Engineer: The target is a hemerythrin HHE cation binding domain-containing protein from Sphingobacteriaceae, possibly a single domain of it: MKRNKNLVELSKDHHHGLLLGWKIKQGLKLGVSLEEMINYIRHFAAEALFPHFDEEENQLLPFIDAEDPFRTRTLEEHQQLKELIASLSDSSTEETLLDLAAQLEAHIRFEERELFPYMETLLSEEQLEEIGKLITDIHQPYIENYPNEFWKR

The starting design is an 81-residue minibinder: SMTRAELERELRRTRRRIRRARRDLAAVTRALLHNLAHHSLQDPAGRREFERLLREFFVVFQALISAEIRERILLARIAAL

The two are predicted to dock like this:
């Protein structure tokens, strides 16, 4: 039951999303300002998370029916996360950032435990290879090079 | 096809793999966080260690996910008997 090779690059993106949650928790523990963490969250969203969502929405999800509950749930969770990130402001709280981290982690777990196995079972190997080719054409792994490594001691 | 006893034995094996993978994942996670907390990714040694730990994390994380999927399948097969 290993991850289909054609989905591995999307699975690797998820690890950076999980690291975002840990960076937020570490920043709160260290007393890092919410502004600094929000600036990083916006950077990560623009450079990693939203491109990852676009790849899934444009290159992965069209292979399952538009009304499939897994497809609809994925789109809904992407929209909720986009809206939560867009709402971040100087009025945001520690609870807001922790809620974002929890929602992102839950979404990643849904994709890894439910969506991807469902698609790996539903789709033929030829369809999965087509997905793999489409992703290979556009996918760029996130490279962590943000100057303010606020999670450091 | 597998009997109930065979399915239950496989379920017990799978649950042991899950427990091991969870412990291994916790350990590699702590190592990743330690590296992030104490070393800059602008430093080549810090980046090399980060990338090594991230590869290890990928292996362990996927092993956990795979075992969890197998547990779900085994439970469904047992329920269908």
């Amino acid at each position: 039951m290993k991850r289909n090779k054609n989905l591995v690059e999307l699975s690797k993106d998820h690890h950076h999303g999980l690291l975002l949650g840990w960076k937020i928790k570490q920043g709160l523990k260290l007393g890092v300002s919410l502004e600094e963490m929000i600036n990083y969250i916006r950077h990560f969203a623009a450079e990693a998370l939203f491109p990852h969502f676009d790849e899934e929405e444009n290159q992965l999800l069209p292979f399952i029916d538009a009304e499939d509950p897994f497809r609809t749930r994925t789109l809904e969770e992407h929209q909720q996360l986009k809206e939560l990130i867009a709402s971040l402001s100087d009025s945001s709280t520690e609870e807001t950032l922790l809620d974002l981290a929890a929602q992102l982690e839950a979404h990643i777990r849904f994709e890894e435990r439910e969506l991807f196995p469902y698609m790996e079972t539903l789709l033929s190997e030829e369809q999965l290879e087509e997905i793999g080719k489409l992703i290979t054409d556009i996918h760029q792994p996130y490279i962590e090079n943000y100057p303010n490594e606020f999670w450091k001691r | 096809s597998m009997t109930r006893a065979e399915l239950e034995r496989e379920l017990r094996r799978t649950r042991r793999r899950i427990r091991r993978a969870r412990r291994d994942l916790a350990a590699v996670t702590r190592a990743l966080l330690h590296n992030l907390a104490h070393h800059s990714l602008q430093d080549p040694a810090g980046r090399r260690e980060f990338e090594r730990l991230l590869r290890e994390f990928f292996v362990v994380f996927q092993a956990l996910i795979s075992a969890e999927i197998r547990e779900r399948i085994l439970l469904a097969r047992i329920a269908a008997l």

How does it sit?

Analyst: Every structure and effect here is computed, and none comes from a binding measurement. The binder presents two helices and their connecting loop. Its first helix sets L33 against target W22 and L36 against target W151, while the loop hydrogen-bonds to target E149. The second helix lays F50, L54, F57, F58 and F61 along the target helix around H15, then reaches target E112, R113 and P117. Each candidate is compared with the incumbent, the best design so far.

Engineer: Should I expect A37W to boost binding?

Analyst: No, expect a steep decline. Binder A37, in the first helix, only grazes target Q26, W151, K152 and R153. With tryptophan there is no reliable placement of the binder, perhaps because the ring needs more room than this spot offers.

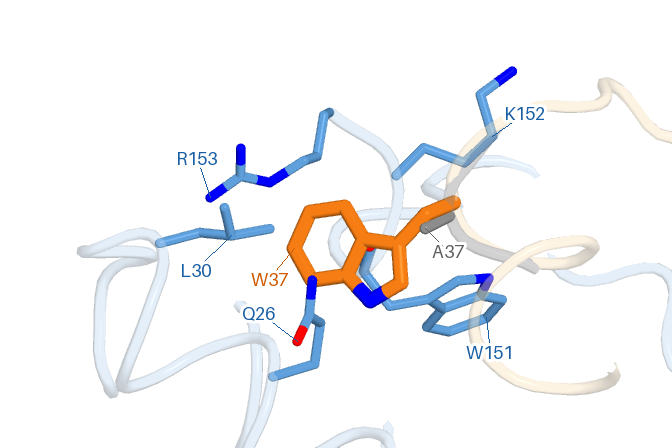
A37W overlaid on the incumbent's pose, with the old side chain gray, the new one orange, and target Q26, L30, W151, K152 and R153 blue. Each close-up shows one of several predicted models, with close polar atoms joined by dashes; some don't hold up in repeat predictions, and the text doesn't count them.

Engineer: Would F61P be expected to bind less well than the incumbent?

Analyst: Yes, far weaker binding is predicted. Binder F61 rests against target L18 and E112, and the proline variant has no dependable pose. Proline lacks a backbone amide hydrogen and probably distorts the second helix, so this says little about the ring itself.

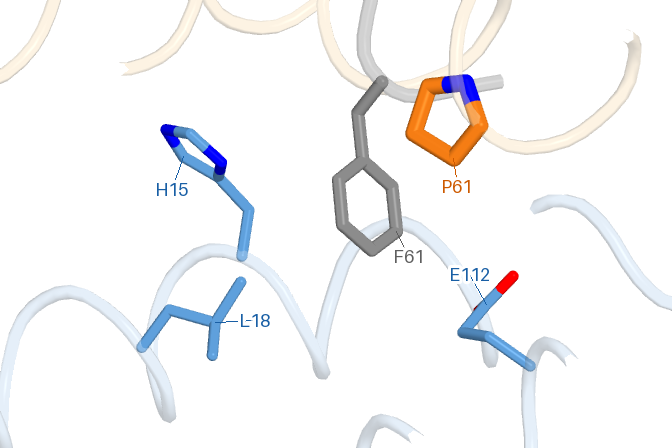
F61P beside target H15, L18 and E112.

Engineer: Can I order L36S without worrying about losing binding?

Analyst: No, predicted binding drops sharply. Binder L36 leans on target W151 from the first helix, and with serine the docking becomes uncertain. A small polar group presumably cannot replace leucine's nonpolar cover.

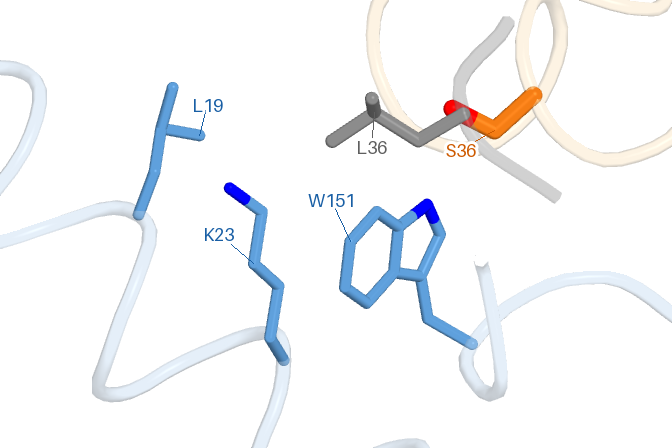
L36S overlaid on the incumbent's pose, near target L19, K23 and W151.

Engineer: Pick the word for F58V's predicted binding: stronger or weaker?

Analyst: Weaker, by a wide predicted margin. Binder F58 nestles among target V8, S11, K12 and H15. Valine yields no convincing complex, plausibly because it is too short to span that patch and less suited to a helix.

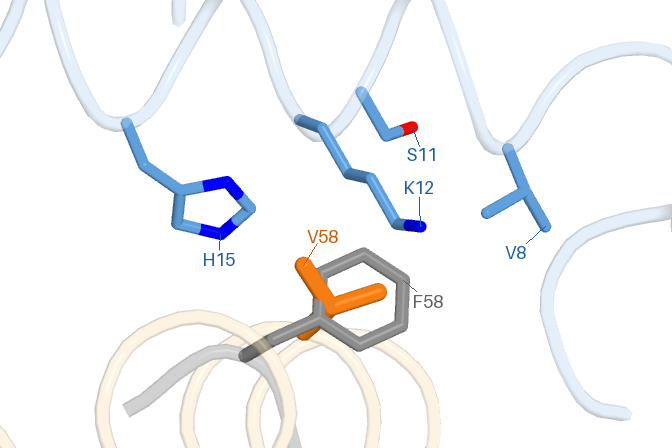
F58V among target V8, S11, K12 and H15.

Engineer: Should I expect a boost from Q62E?

Analyst: No, expect a large decline. Binder Q62, in the second helix, hydrogen-bonds to target E112. Glutamate has a similar shape but replaces a donor with a negative charge facing another, which may be why no clear binding mode emerges.

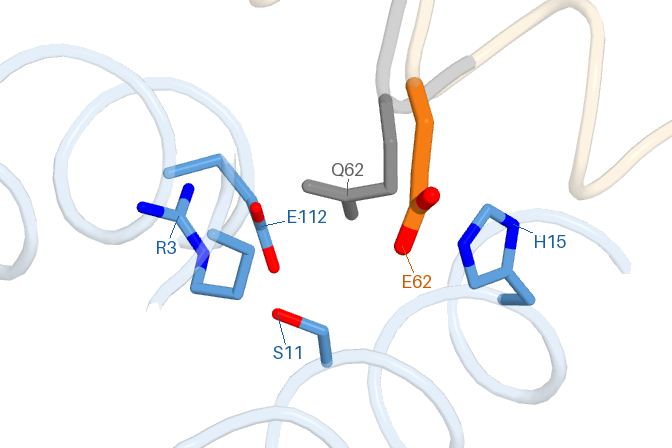
Q62E with target R3, S11, H15 and E112.

Engineer: Is weaker binding expected from I65Y?

Analyst: Yes, much weaker binding is expected. Binder I65, a helical turn further along, fits against target E112 and R113, whose side chains offer nonpolar stems beneath their charges. Tyrosine leaves the pose unresolved and may be too bulky there.

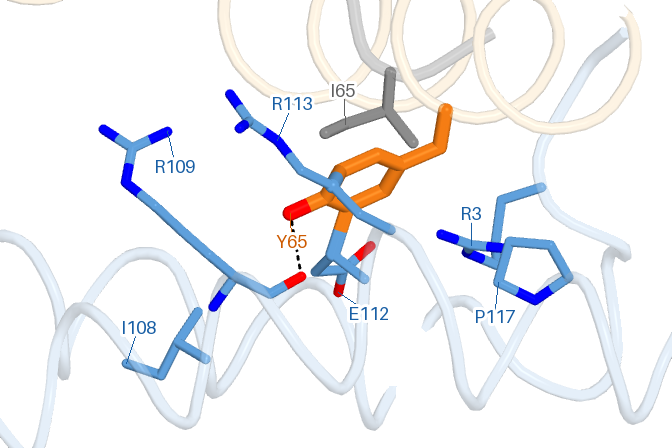
I65Y near target R109, E112, R113 and P117.

Engineer: Can I order A37Y without risking binding?

Analyst: No, modelled binding falls a long way. Alanine's light contact with target Q26 and the target's tail gives way to an uncertain arrangement. As with tryptophan, the suggestion is that a large ring does not fit.

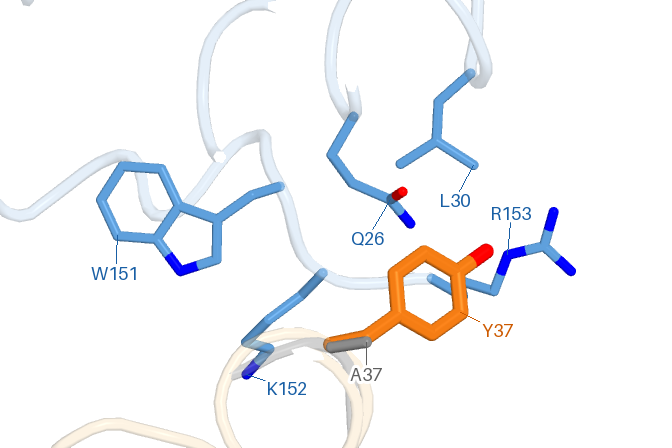
A37Y overlaid on the incumbent's pose, near target Q26, W151, K152 and R153.

Engineer: Stronger or weaker for A37E/S40Y/F58Q/R72K?

Analyst: Far weaker, by prediction, and without a trustworthy pose. In the incumbent, binder A37 skims the target's tail, S40 hydrogen-bonds to target E149, F58 covers the patch around target V8, and R72 bonds to the backbone of target R113. Losing the F58 ring is a reasonable suspect given F58V, but these substitutions cannot be separated.

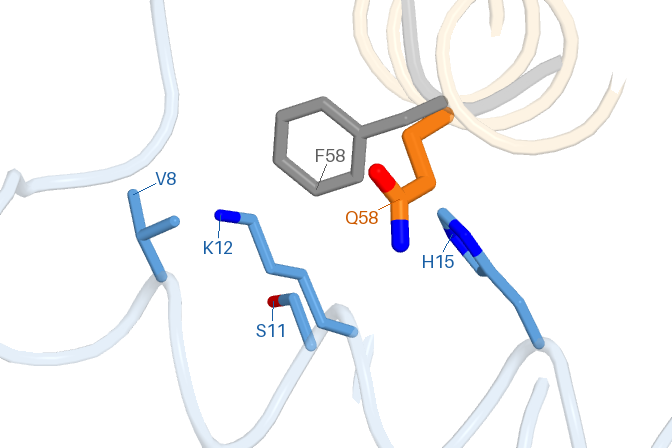
F58Q overlaid on the incumbent's pose, among target V8, S11, K12 and H15.

Engineer: Should I expect I69L to improve binding?

Analyst: No, expect a severe decline. Binder I69, in the second helix, sits against target P117, whereas the leucine variant cannot be placed reliably. Branching may matter, but the contacts do not explain so large an effect.

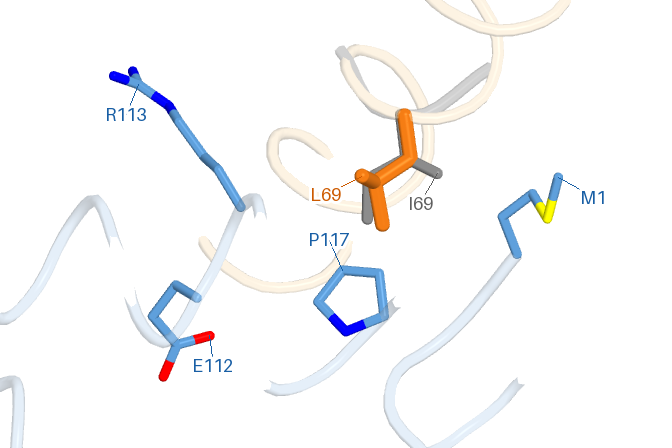
I69L overlaid on the incumbent's pose, near target M1, E112, R113 and P117.

Engineer: Would A37Q/Q42S/I65S/E68Q be expected to bind less well?

Analyst: Yes, a large loss is predicted. Binder A37 and Q42 only brush the target, while I65 lies against target E112 and R113, and binder E68 forms a salt bridge with that arginine. The variant has no settled pose. Weakening both nonpolar and charged contact there could be responsible, though neither is isolated. The start remains the incumbent.

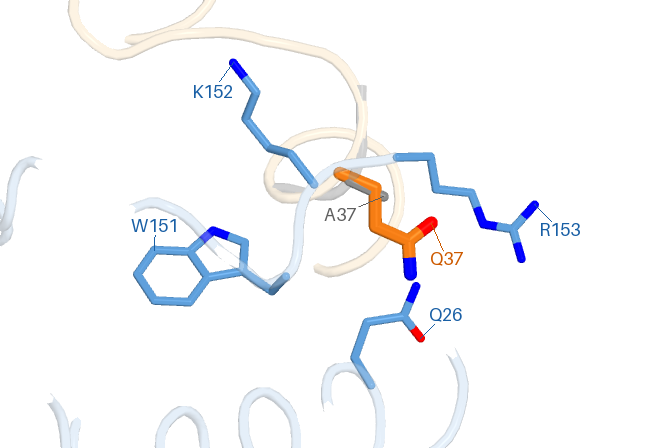
A37Q overlaid on the incumbent's pose, beside target Q26, W151, K152 and R153.

Engineer: Can I order L54D without worrying about losing binding?

Analyst: Yes, predicted binding improves. Binder L54, in the second helix, rests against target H15, and aspartate keeps that contact while adding a hydrogen bond. Histidine can donate to a carboxylate, so a polar partner seems to suit it better. L54D is carried forward.

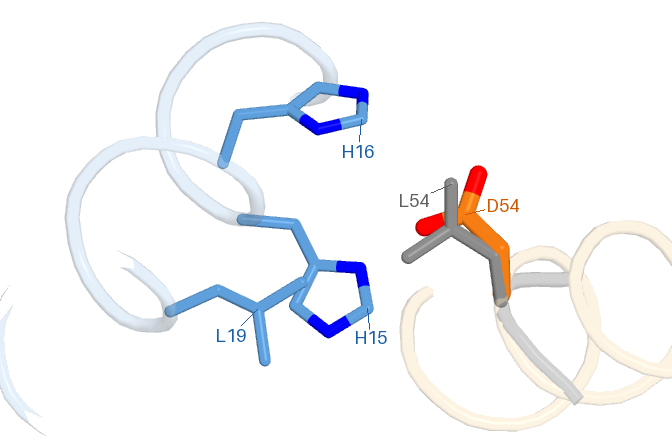
L54D beside target H15, H16 and L19.

Engineer: Which word fits L32T's predicted binding, stronger or weaker?

Analyst: Stronger, as modelled. Binder L32, in the first helix, grazes target H15, and threonine lightly touches both H15 and L19. A smaller, partly polar residue may suit that edge, but such faint contacts explain little. L32T joins L54D in the incumbent.

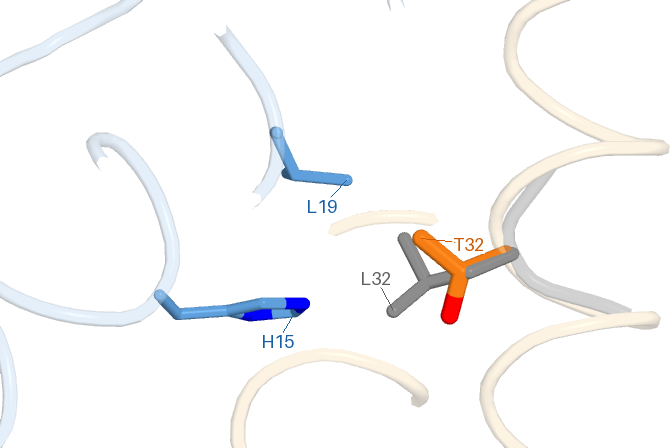
L32T with target H15 and L19.

Engineer: Should I expect L33H/H38Y/F57Y/F61K to boost binding?

Analyst: No, expect a steep decline. Binder L33 meets target W22, H38 skims target K152 and R153, F57 covers target H15 and L18, and F61 touches target E112. With both helices altered, no credible complex emerges, and no single substitution can be blamed.

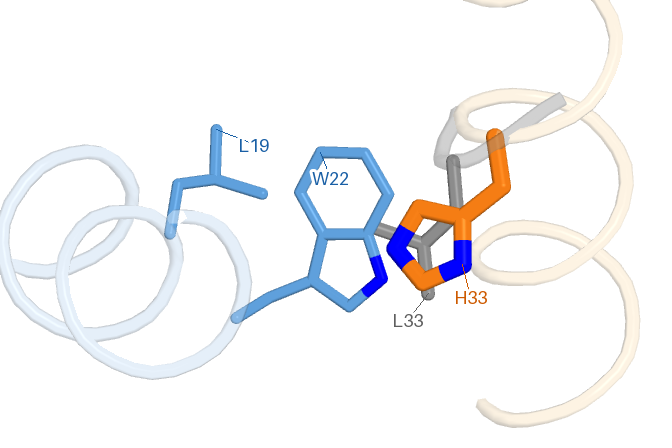
L33H overlaid on the incumbent's pose, beside target L19 and W22.

Engineer: Is I65V predicted to bind less well than the incumbent?

Analyst: No, comparable binding is expected. Valine keeps isoleucine's contacts with target E112 and R113, and binder F61 regains contact with target L18. A compact beta-branched side chain appears sufficient, but the incumbent keeps I65.

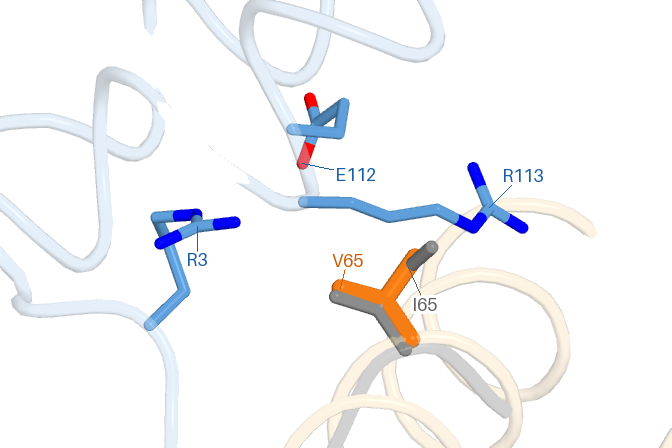
I65V near target R3, E112 and R113.

Engineer: Can I order H38Y/R47M/F57Y/I65L without risking binding?

Analyst: No, predicted binding drops heavily, and the pose becomes uncertain. Binder H38 only grazes the target's tail, but R47 bonds to the backbone of target E144, a role methionine's side chain cannot fill. F57Y adds a hydroxyl near target H15 and L18, and I65L shifts the branching against target E112 and R113. Any of these could contribute.

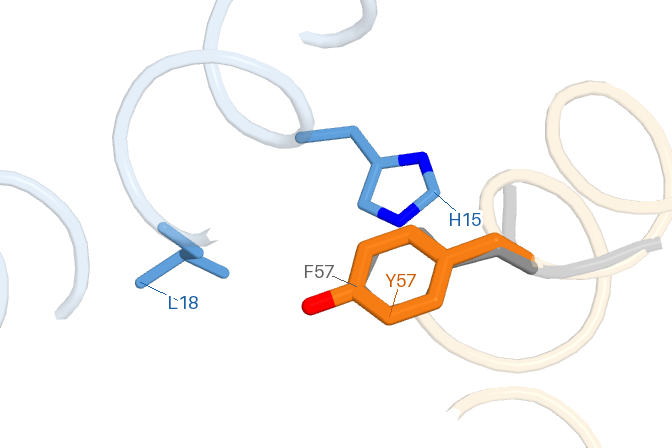
F57Y overlaid on the incumbent's pose, beside target H15 and L18.

Engineer: Pick the word for L41V: stronger or weaker?

Analyst: Neither; predicted binding is about equal. Both residues touch target E144 from the binder's loop and bond to target E149 through the backbone, which probably explains the tolerance. Binder Q42 gains contact with target N145 and a bond to the Y146 backbone, while binder S40 loses contact with target K152. The incumbent keeps L41.

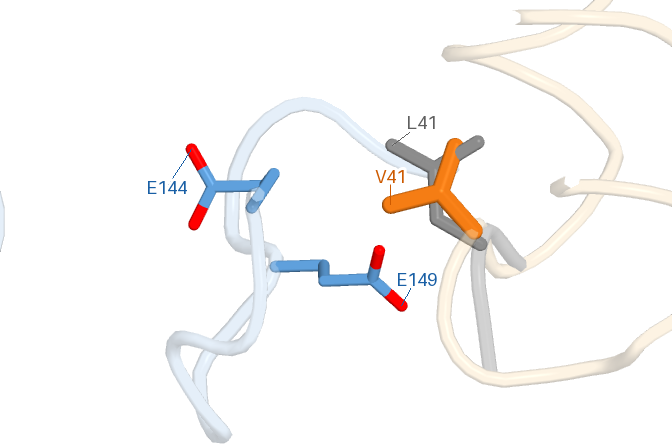
L41V with target E144 and E149.

Engineer: Should I expect a boost from T3S/L33H/H38Y/F61N?

Analyst: Yes, a boost is predicted. Binder H33 keeps leucine's contact with target W22 and adds a hydrogen bond. Binder Y38 lies against target R153 and hydrogen-bonds to it, where histidine hardly reached. Binder N61 gives up phenylalanine's contact with target E112, and position 3 has no lasting contact either way. The new bonds plausibly help, though nothing isolates them, and all four substitutions are carried forward.

L33H and H38Y also appear in the unfavorable candidate containing F57Y and F61K, which casts suspicion on that latter pair. Asparagine's acceptance at 61 also supports reading F61P as a backbone problem.

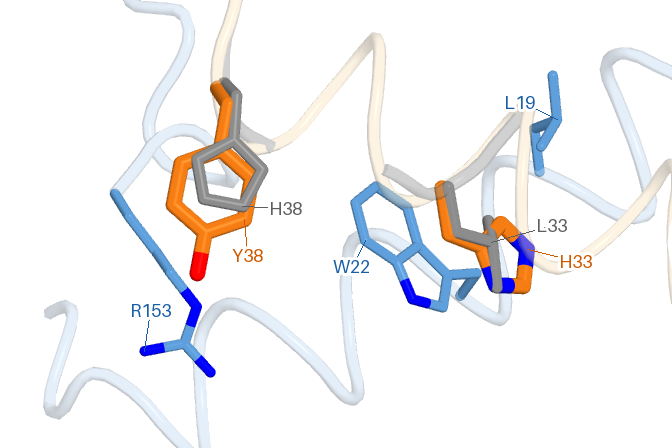
L33H/H38Y with target L19, W22 and R153.

Engineer: Would L36Q/A37E/D54T/I65N be expected to bind less well?

Analyst: Yes, far weaker binding is predicted. Binder Q36 keeps leucine's contact with target W22 but loses L19, and binder N65 trades a snug fit against target E112 and R113 for a hydrogen bond to R113. Binder E37 retains the backbone bond to target R153, and T54 the bond to target H15, both adding contact. Elsewhere, binder Q62 and S66 gain contact with target R3 and M1, but Q62 loses its bond to target E112 and binder S40 leaves target K152. The lost nonpolar fit and E112 bond may outweigh the gains, though the causes are entangled.

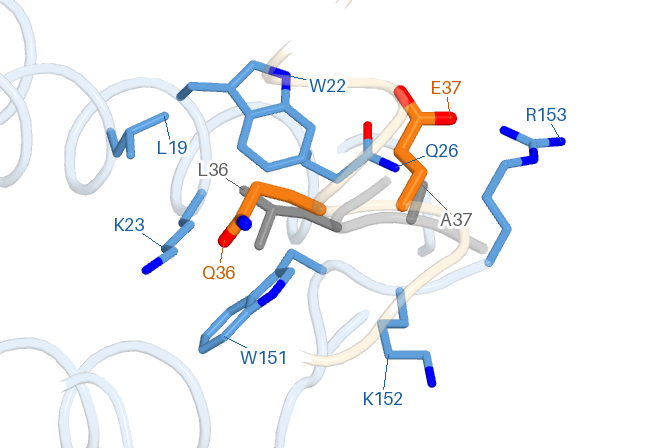
L36Q/A37E near target L19, W22, W151 and R153.

Engineer: Which design comes out best overall?

Analyst: The one carrying T3S/L32T/L33H/H38Y/L54D/F61N, which has a confidently modelled interface and is predicted to bind far better than the start: SMSRAELERELRRTRRRIRRARRDLAAVTRATHHNLAYHSLQDPAGRREFERLDREFFVVNQALISAEIRERILLARIAAL

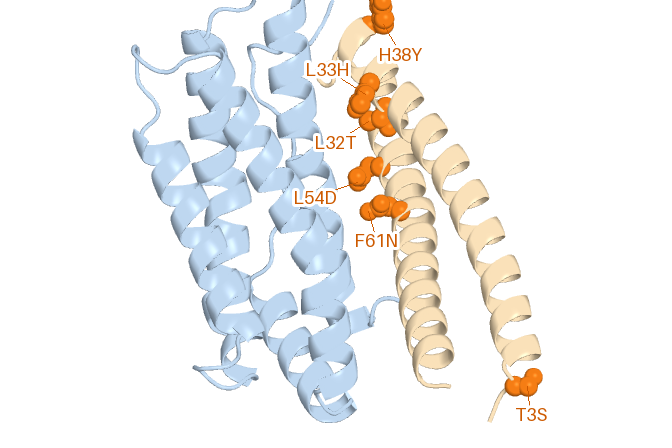
The final complex, with the target pale blue, the binder pale orange, and side chains that differ from the start as orange spheres.

Engineer: What does this target want from a binder?

Analyst: The predictions favor nonpolar side chains of particular shapes: binder L36 against target L19 and W22, F58 against target V8 and K12, isoleucine or valine at 65 against target E112 and R113, and I69 against target P117. Binder F50 and F57 also cover the target helix, though neither is varied alone.

Around these they favor matched polar partners: binder D54 for target H15, neutral Q62 for target E112 and, as part of a combination, H33 and Y38 for target W22 and R153. Threonine is preferred to leucine at binder position 32. The best design also retains the salt bridge from binder E68 to target R113, and the bonds from binder R47 and R72 to the target's backbone.

In the binder, the predictions argue against large rings at 37 or 65, proline at 61, a negative charge at 62, serine at 36, valine at 58 and even leucine at 69.